Scientist: The target is muconolactone Delta-isomerase from Actinomycetes, possibly just one domain of it: MDFLVEIAVALPAGMPVAERAALLERERQRGSELRAAGTLERIWRLPGRLANVGIWTTPDAEALHAALTSLPVWPHAEITVTVLARHPLEGALDGEDRAAG

The starting binder is a nanobody: QVQLVETGGGLVQAGGSLRLSCAASGRTSPPFLMAWFRQAPGTEREFVALINYRGKTNYADSVKGRFVISRDNDKNMAYLQMNSLKSEDTAIYYCGAGDNAAAKDVRRPSSYDYWGQGTQVTVSS

Computed backbone of the complex, before any changes:
């Protein structure tokens, strides 16, 4: 299943600079692991915010939730998930299938 | 019971090609991850390539540009096209499969739940 996932992070205002830097480095490393599995297929920065939007691919919603809660920033994250279905045009653009939806 | 069966191994001359196949049976849903590992005598299983069920791939540096992993989800099959084979590629090749989309290190055998018996690839110089 594919999901459009927006993640907005709100870190405590009093978080020490070194602690914040360490958390964000662990987040970057965790993101790299999820990309290596193809679970996190693509990700974009939302300009002006500590936030991103990405395409996530997991077998089901439970697997998506497990992947999201594994993020170091999870305790500080607001997450929006939209389930995506395959669009008939994906096959037609490859020239193999022209099924109309 | 999920079972993986590898085929296509054999003896091939250096510079040659082989295509390995892995059939997954005992389930109808395609595994999230399918991967090839290899093991030479006296070594640990070494990561070769992976493909997730959407077609995202990763390769070990030693095989990048020479090997191509693919899969057919309708048949529950994975394939490894091995080109420009070298004597260093001689090993037993194992197919692995798993459903852990949150795996910490997909290049480690512990990230895979099911394994085949292996197929021998021997590259003569």
């Amino acid at each position: 299943m594919d999901f459009l996932v927006e993640i907005a992070v709100a870190l405590p205002a009093g978080m020490p600079v070194a602690e914040r830097a360490a958390l964000l480095e662990r987040e970057r490393q965790r993101g790299s692991e999820l990309r290596a599995a193809g679970t996190l297929e693509r990700i974009w920065r939302l300009p002006g915010r500590l936030a991103n939007v990405g395409i996530w691919t997991t077998p089901d919603a439970e697997a998506l939730h497990a992947a999201l809660t594994s993020l170091p920033v999870w305790p500080h994250a607001e997450i929006t998930v939209t389930v995506l279905a395959r669009h008939p045009l994906e096959g037609a653009l490859d020239g193999e299938d022209r099924a109309a939806g | 019971q999920v079972q993986l069966v590898e085929t296509g191994g054999g003896l091939v001359q250096a510079g040659g090609s082989l295509r390995l196949s892995c059939a997954a049976s005992g389930r109808t849903s395609p595994p999230f991850l399918m991967a090839w590992f290899r093991q030479a005598p006296g070594t640990e299983r070494e990561f070769v390539a992976l493909i997730n069920y959407r077609g995202k791939t990763n390769y070990a540096d030693s095989v990048k540009g020479r090997f191509v992993i693919s899969r057919d989800n309708d048949k529950n099959m994975a394939y490894l096209q091995m080109n420009s084979l070298k004597s260093e590629d001689t090993a037993i090749y194992y197919c692995g499969a798993g459903d852990n989309a949150a795996a910490k290190d997909v290049r480690r055998p512990s990230s895979y739940d099911y394994w085949g018996q292996g197929t021998q690839v021997t590259v003569s110089s």

Where do they meet?

Colleague: The site runs from the target's helix at R30 to A37 into a loop at G38 and T39. It also takes in strand residues D2, E41, T57 and T58, loop residue P59, and a helical patch around A67. Numbering is sequential along each chain, with no antibody scheme. All structures and binding effects here are computed predictions, not experimental measurements.

Scientist: What comes of F32K in the binder's CDR1 with R54Q in CDR2?

Colleague: That mutant ranks far worse than the start, which remains the running best. F32 rests against target T39, T57 and P59, while R54 forms a salt bridge with target D2. The mutant has no reliable pose, but losing an aromatic surface and a charge pair together is a plausible cause.

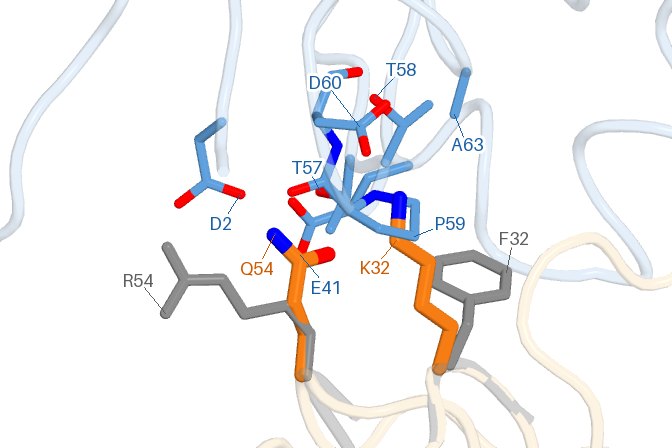
F32K and R54Q are laid onto the earlier pose near target D2, T57 and P59, with old side chains gray, new ones orange and target residues blue. The close-ups each come from a single predicted structure, whose polar contacts are dashed; only those that persist from model to model count as bonds in the text.

Scientist: How about N52T and N58E in CDR2, with A103P in CDR3?

Colleague: This ranks better and becomes the running best. N52 hydrogen-bonds to the backbone of target A37 and G38, whereas T52 packs against them. E58 gives up N58's bond to the target's A36 backbone. A103 only grazes the target, but P103 lies against its A37 and makes a backbone hydrogen bond to its R30. Elsewhere, binder L33 meets target A37 and binder K56 bonds to the target's R35 backbone, while binder Y53 loses its contacts. Proline may steady the loop, though the swaps share the credit.

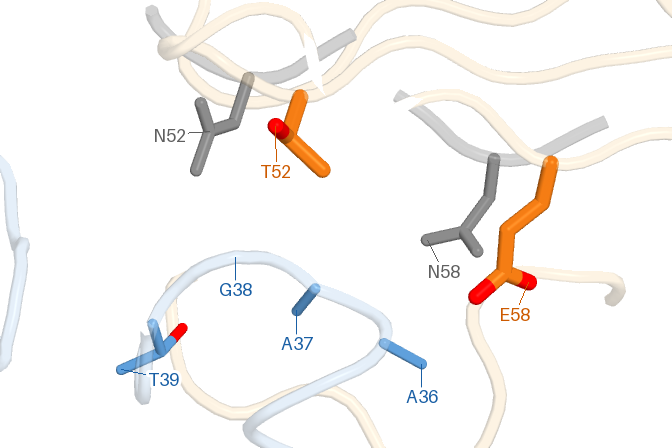
N52T and N58E are shown beside target A36, A37 and G38.

Scientist: And R54K with D99Y in CDR3?

Colleague: The pair is superior by the score, so both carry forward. In the design being changed, R54 makes salt bridges with target D2 and E41 and a hydrogen bond to T57. K54 keeps the bridges and leans on T57 instead. D99 skims target P59, and Y99 has no lasting contact. These contacts don't explain the gain.

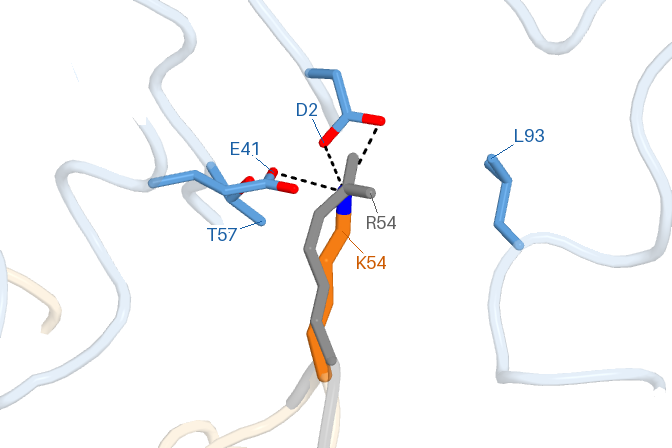
R54K is shown with target D2, E41 and T57.

Scientist: What do P103W and K104A do in CDR3?

Colleague: They are expected to hurt badly, and the mutant cannot be placed with confidence. Alanine removes K104's positive charge from beside target R30, which looks welcome. Tryptophan, however, replaces a compact proline against the target's helix and may be too bulky there.

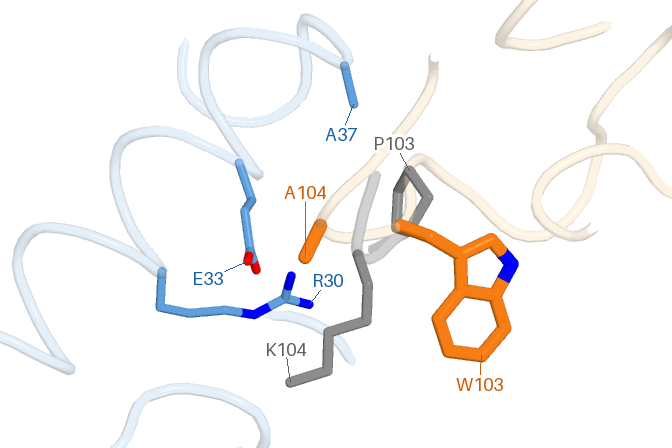
P103W and K104A are overlaid on the earlier pose near target R30, E33 and A37.

Scientist: Suppose we combine Y53I, A101E and P103S.

Colleague: That ranks far worse, with no dependable pose. Y53 has no steady contact to lose, but A101 sits against target T58 and bonds through its backbone to target T39. Glutamate might force a charge into that close fit, while serine gives up proline's rigidity.

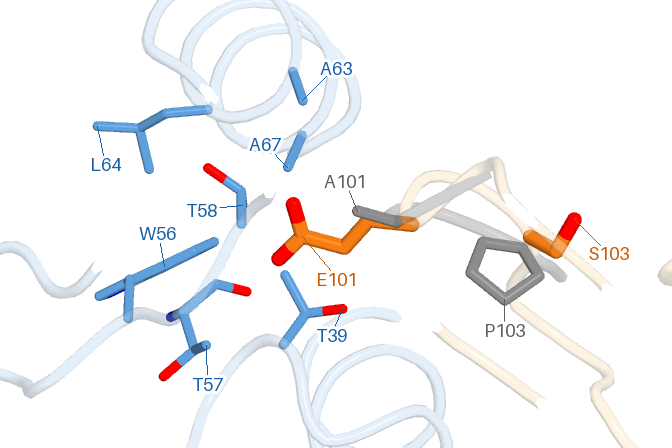
A101E and P103S are laid onto the earlier pose near target T39, T58 and A63.

Scientist: What about A101W with V106R, both in CDR3?

Colleague: It is far inferior by the score, and its placement is uncertain. A101 against target T58 and V106 against target A36 and A37 are small nonpolar contacts. I infer that there is too little room for one or both replacements.

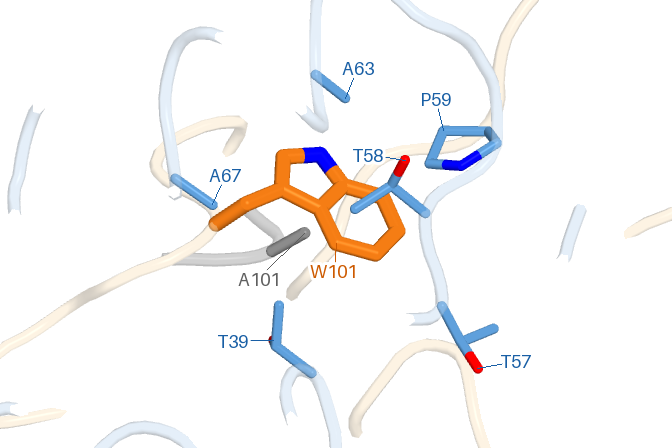
A101W is shown among target T39, T58, A63 and A67.

Scientist: How do F32Y and E58Q fare?

Colleague: They rank worse. Y32 still lies against target T39 and P59, and adds hydrogen bonds to G38, T39 and T57, but loses F32's packing on A37 and T57. Q58 bonds to the backbone of target A36, which E58 hardly reaches. New hydrogen bonds need not pay, perhaps because polar groups must shed water to form them.

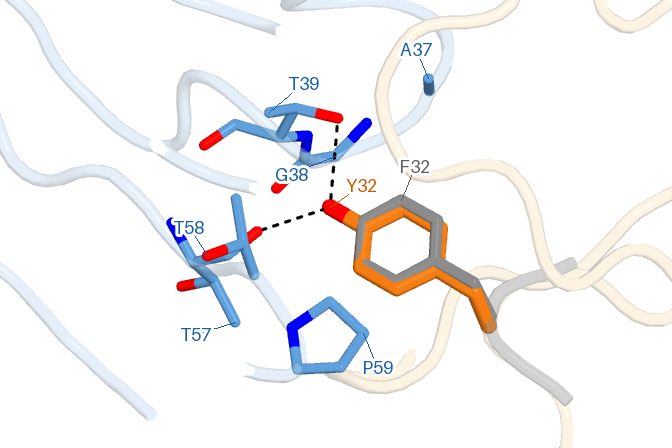
F32Y is shown with target G38, T39, T57 and P59.

Scientist: And P103Q with V106E?

Colleague: Those are expected to hurt greatly, and no trustworthy pose emerges. P103 and V106 both cover target A37, and V106 also covers A36. Alanine methyl groups offer little to an amide or a carboxylate, which may explain the result.

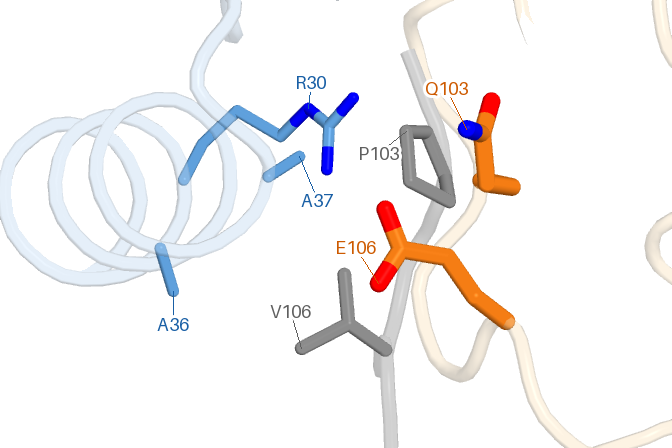
P103Q and V106E appear beside target R30, A36 and A37.

Scientist: What happens with L33W in CDR1 and L50M in CDR2?

Colleague: The mutant ranks far below the running best, without a convincing pose. L33 packs against target A37, and L50 just brushes target A36. Tryptophan could push the binder off this end of the helix, though methionine's part is unknown.

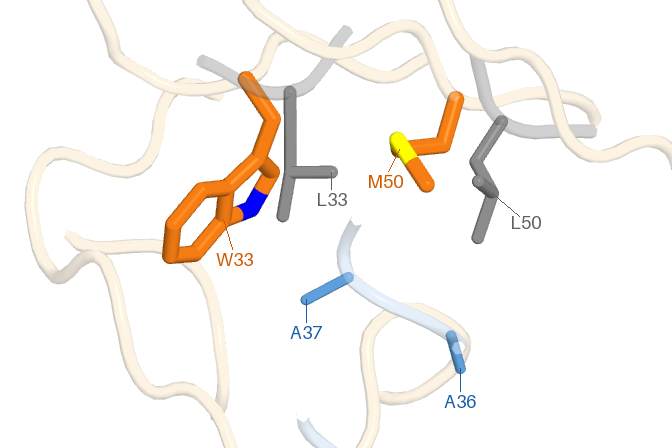
L33W and L50M are shown with target A36 and A37.

Scientist: Take L33F, P103R and K104T together.

Colleague: By the score they are much inferior, and the new contacts are unresolved. Both L33 and P103 give way to larger residues beside target A37. Threonine removes a positive charge near target R30, but arginine adds one next door, so repulsion may persist alongside crowding.

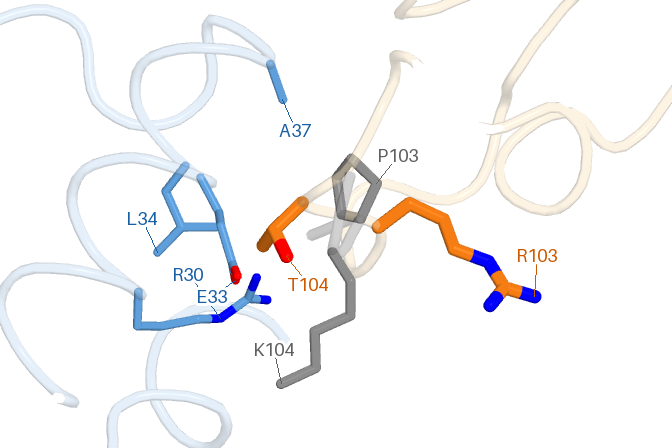
P103R and K104T are overlaid on the earlier pose by target R30, E33 and A37.

Scientist: What of Y53H, K54T and A102E?

Colleague: That set ranks far worse and yields no settled pose. Threonine cannot replace K54's salt bridges to target D2 and E41. A102 nestles against target A67 while its backbone bonds to target R30, a spot that probably suits a long, charged side chain poorly.

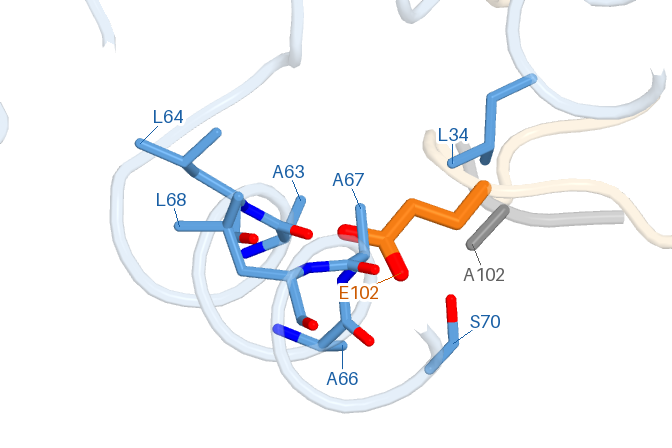
A102E is laid onto the earlier pose near target L34, A67 and S70.

Scientist: How does F32L with K104T compare?

Colleague: It is inferior by the score. F32 spans target A37, T39, T57 and P59, whereas L32 reaches only P59. Binder T52 also loses target A37, and binder K54 loses its salt bridge to target E41. T104 removes the like charge near target R30 but scarcely contacts it, apparently too little to compensate.

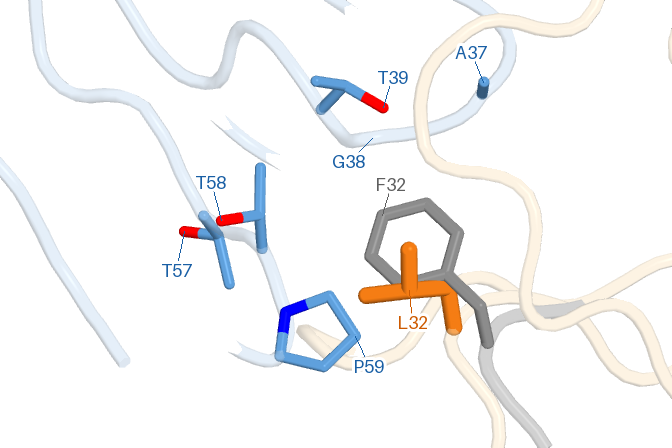
F32L is shown with target A37, T39, T57 and P59.

Scientist: And T52N with P103A, restoring those starting residues?

Colleague: This is expected to hurt severely, and the pose becomes unreliable. It removes T52's fit against target A37 and G38, along with the proline against A37. That suggests at least one of them matters in this background, without saying which.

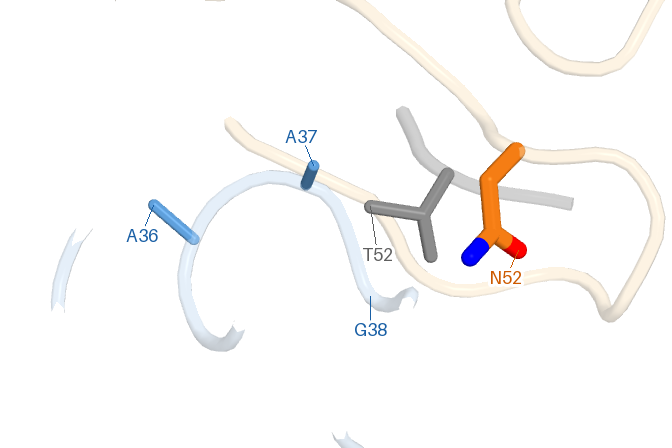
T52N appears next to target A36, A37 and G38.

Scientist: What about the neighbouring swaps F32E and L33F?

Colleague: They rank far worse. F33 keeps leucine's contact with target A37, but E32 trades the ring's broad packing for a hydrogen bond to target T39. The lost nonpolar coverage looks the likelier cause.

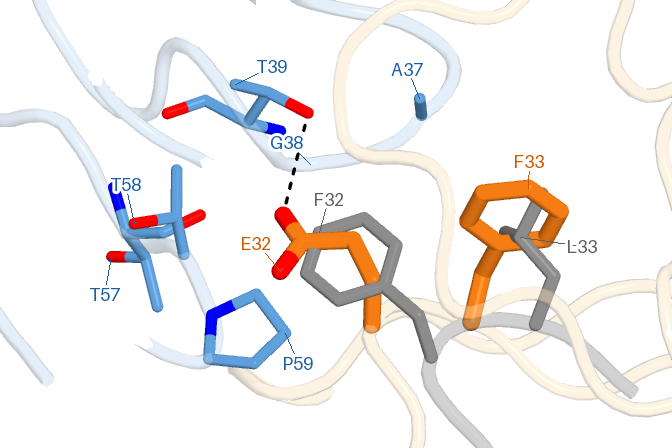
F32E and L33F are shown with target A37, T39 and P59.

Scientist: Where do A102L and K104L land?

Colleague: Far below the running best, with no clear pose. L104 would remove the like charge beside target R30, but L102 must fit where a methyl group meets target A67. Mutants carrying either glutamate or leucine at 102 fare badly, hinting at a size limit, although neither swap comes alone.

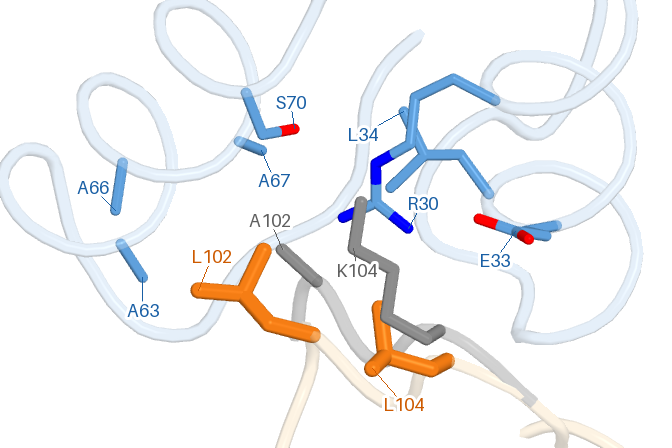
A102L and K104L appear among target R30, L34 and A67.

Scientist: What is the result of F32L, K54Q and K56N?

Colleague: It is greatly inferior by the score. L32 again keeps only target P59. Q54 hydrogen-bonds to target G38 and T57 but lacks the salt bridges to D2 and E41, and N56 loses K56's bond to the target's R35 backbone. These losses plausibly add up.

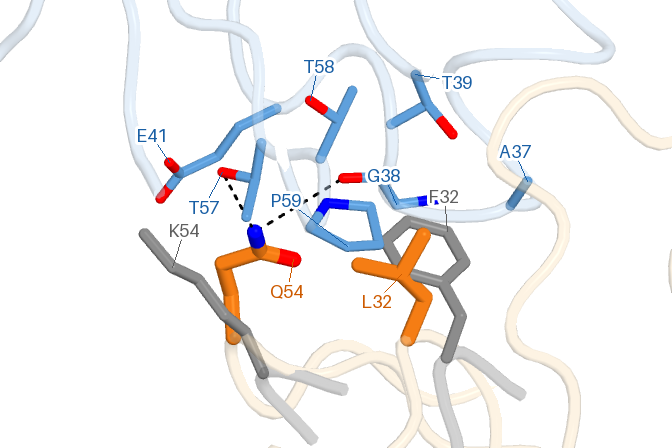
F32L and K54Q are shown with target G38, E41, T57 and P59.

Scientist: How about Y99D with K104Y?

Colleague: That ranks better and takes over as the running best. K104 holds a positive charge near target R30, while Y104 packs against that arginine. Aromatic rings often pair well with arginine, so repulsion may give way to attraction. D99 regains only a glancing touch on target P59, and binder F32 adds target T58. The contacts point toward Y104, but it isn't tested alone.

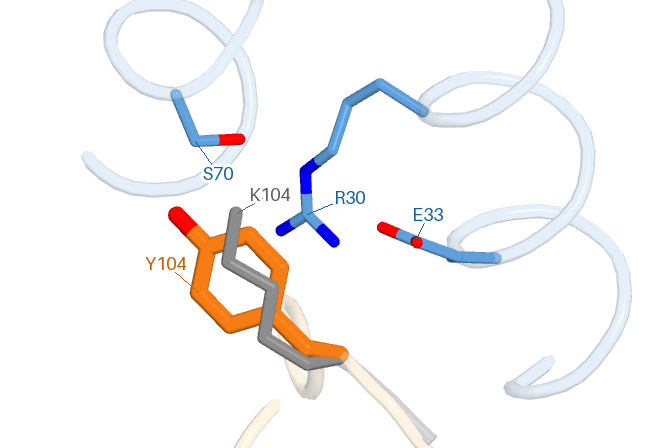
K104Y is shown with target R30, E33 and S70.

Scientist: And F32H with P103V?

Colleague: It ranks about level, so the running best stands. H32 keeps packing on target T39 and P59 and hydrogen-bonds to T39 and the A37 backbone, though it covers less than F32. V103 keeps the backbone bond to target R30 but loses A37. Binder A101 gains packing on target T39, while T52 loses target A37 and K54 its bridge to target E41. Gains and losses may cancel.

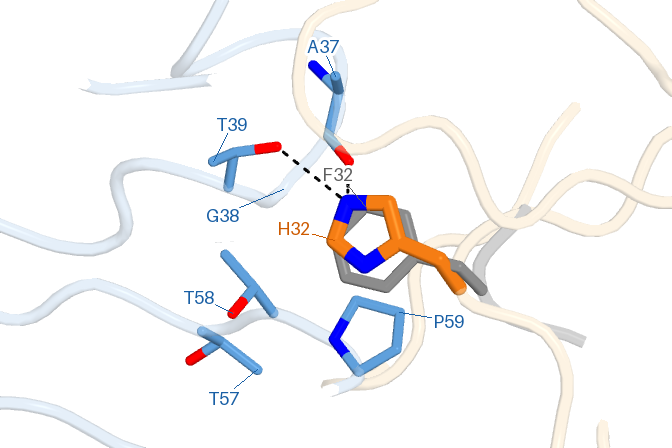
F32H appears with target A37, T39 and P59.

Scientist: What do L33F, K54Q and E58H give?

Colleague: They are expected to hurt substantially. Q54 again exchanges salt bridges for hydrogen bonds to target G38 and T57. F33 hardly reaches target A37, binder F32 loses it, and binder K56 comes near the like charge of target R35. H58 gains packing and a hydrogen bond at target A36, seemingly not enough to offset this.

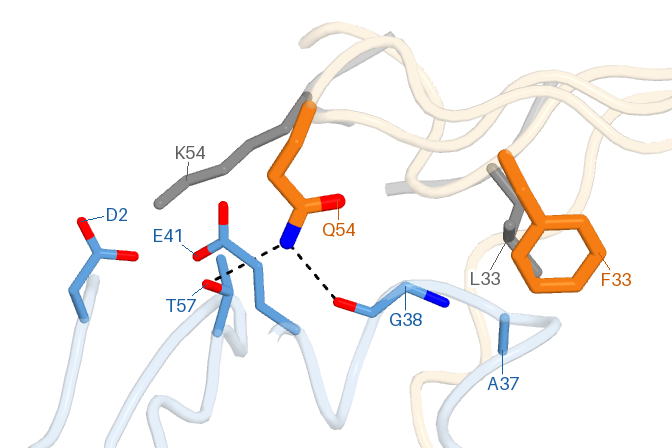
K54Q and L33F are shown with target D2, A37, E41 and T57.

Scientist: Which design is best overall?

Colleague: The one carrying N52T, R54K, N58E, A103P and K104Y, with position 99 back to aspartate. It ranks far better than the start, and its interface is predicted with confidence: QVQLVETGGGLVQAGGSLRLSCAASGRTSPPFLMAWFRQAPGTEREFVALITYKGKTEYADSVKGRFVISRDNDKNMAYLQMNSLKSEDTAIYYCGAGDNAAPYDVRRPSSYDYWGQGTQVTVSS

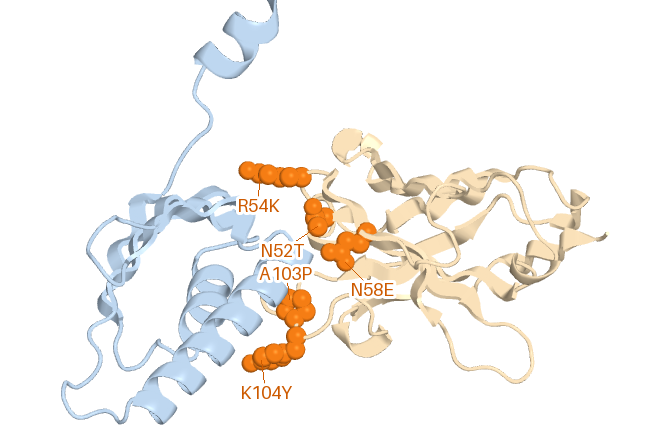
The final complex has the target pale blue, the binder pale orange and side chains that differ from the start as orange spheres.

Scientist: So what does this target want from a binder?

Colleague: Because the swaps come in groups, preferences at single positions are inferences. The predictions favor a flat ring at binder position 32, with phenylalanine covering the target's patch around T39 and P59, and histidine tolerated alongside V103. They favor a positive side chain at 54, facing target D2 and E41, and keep K56 bonded to the target's R35 backbone. Around target A36 to G38, they prefer the modest, uncharged side chains of binder L33, T52, P103 and V106. In CDR3, they favor alanines at 101 and 102, whose backbones bond to target T39 and R30, and tyrosine at 104 against R30.

They disfavor bulk or charge at binder positions 101 to 103 and 106, aromatic rings at 33, leucine or a charged residue at 32, and trading packing or salt bridges for extra hydrogen bonds.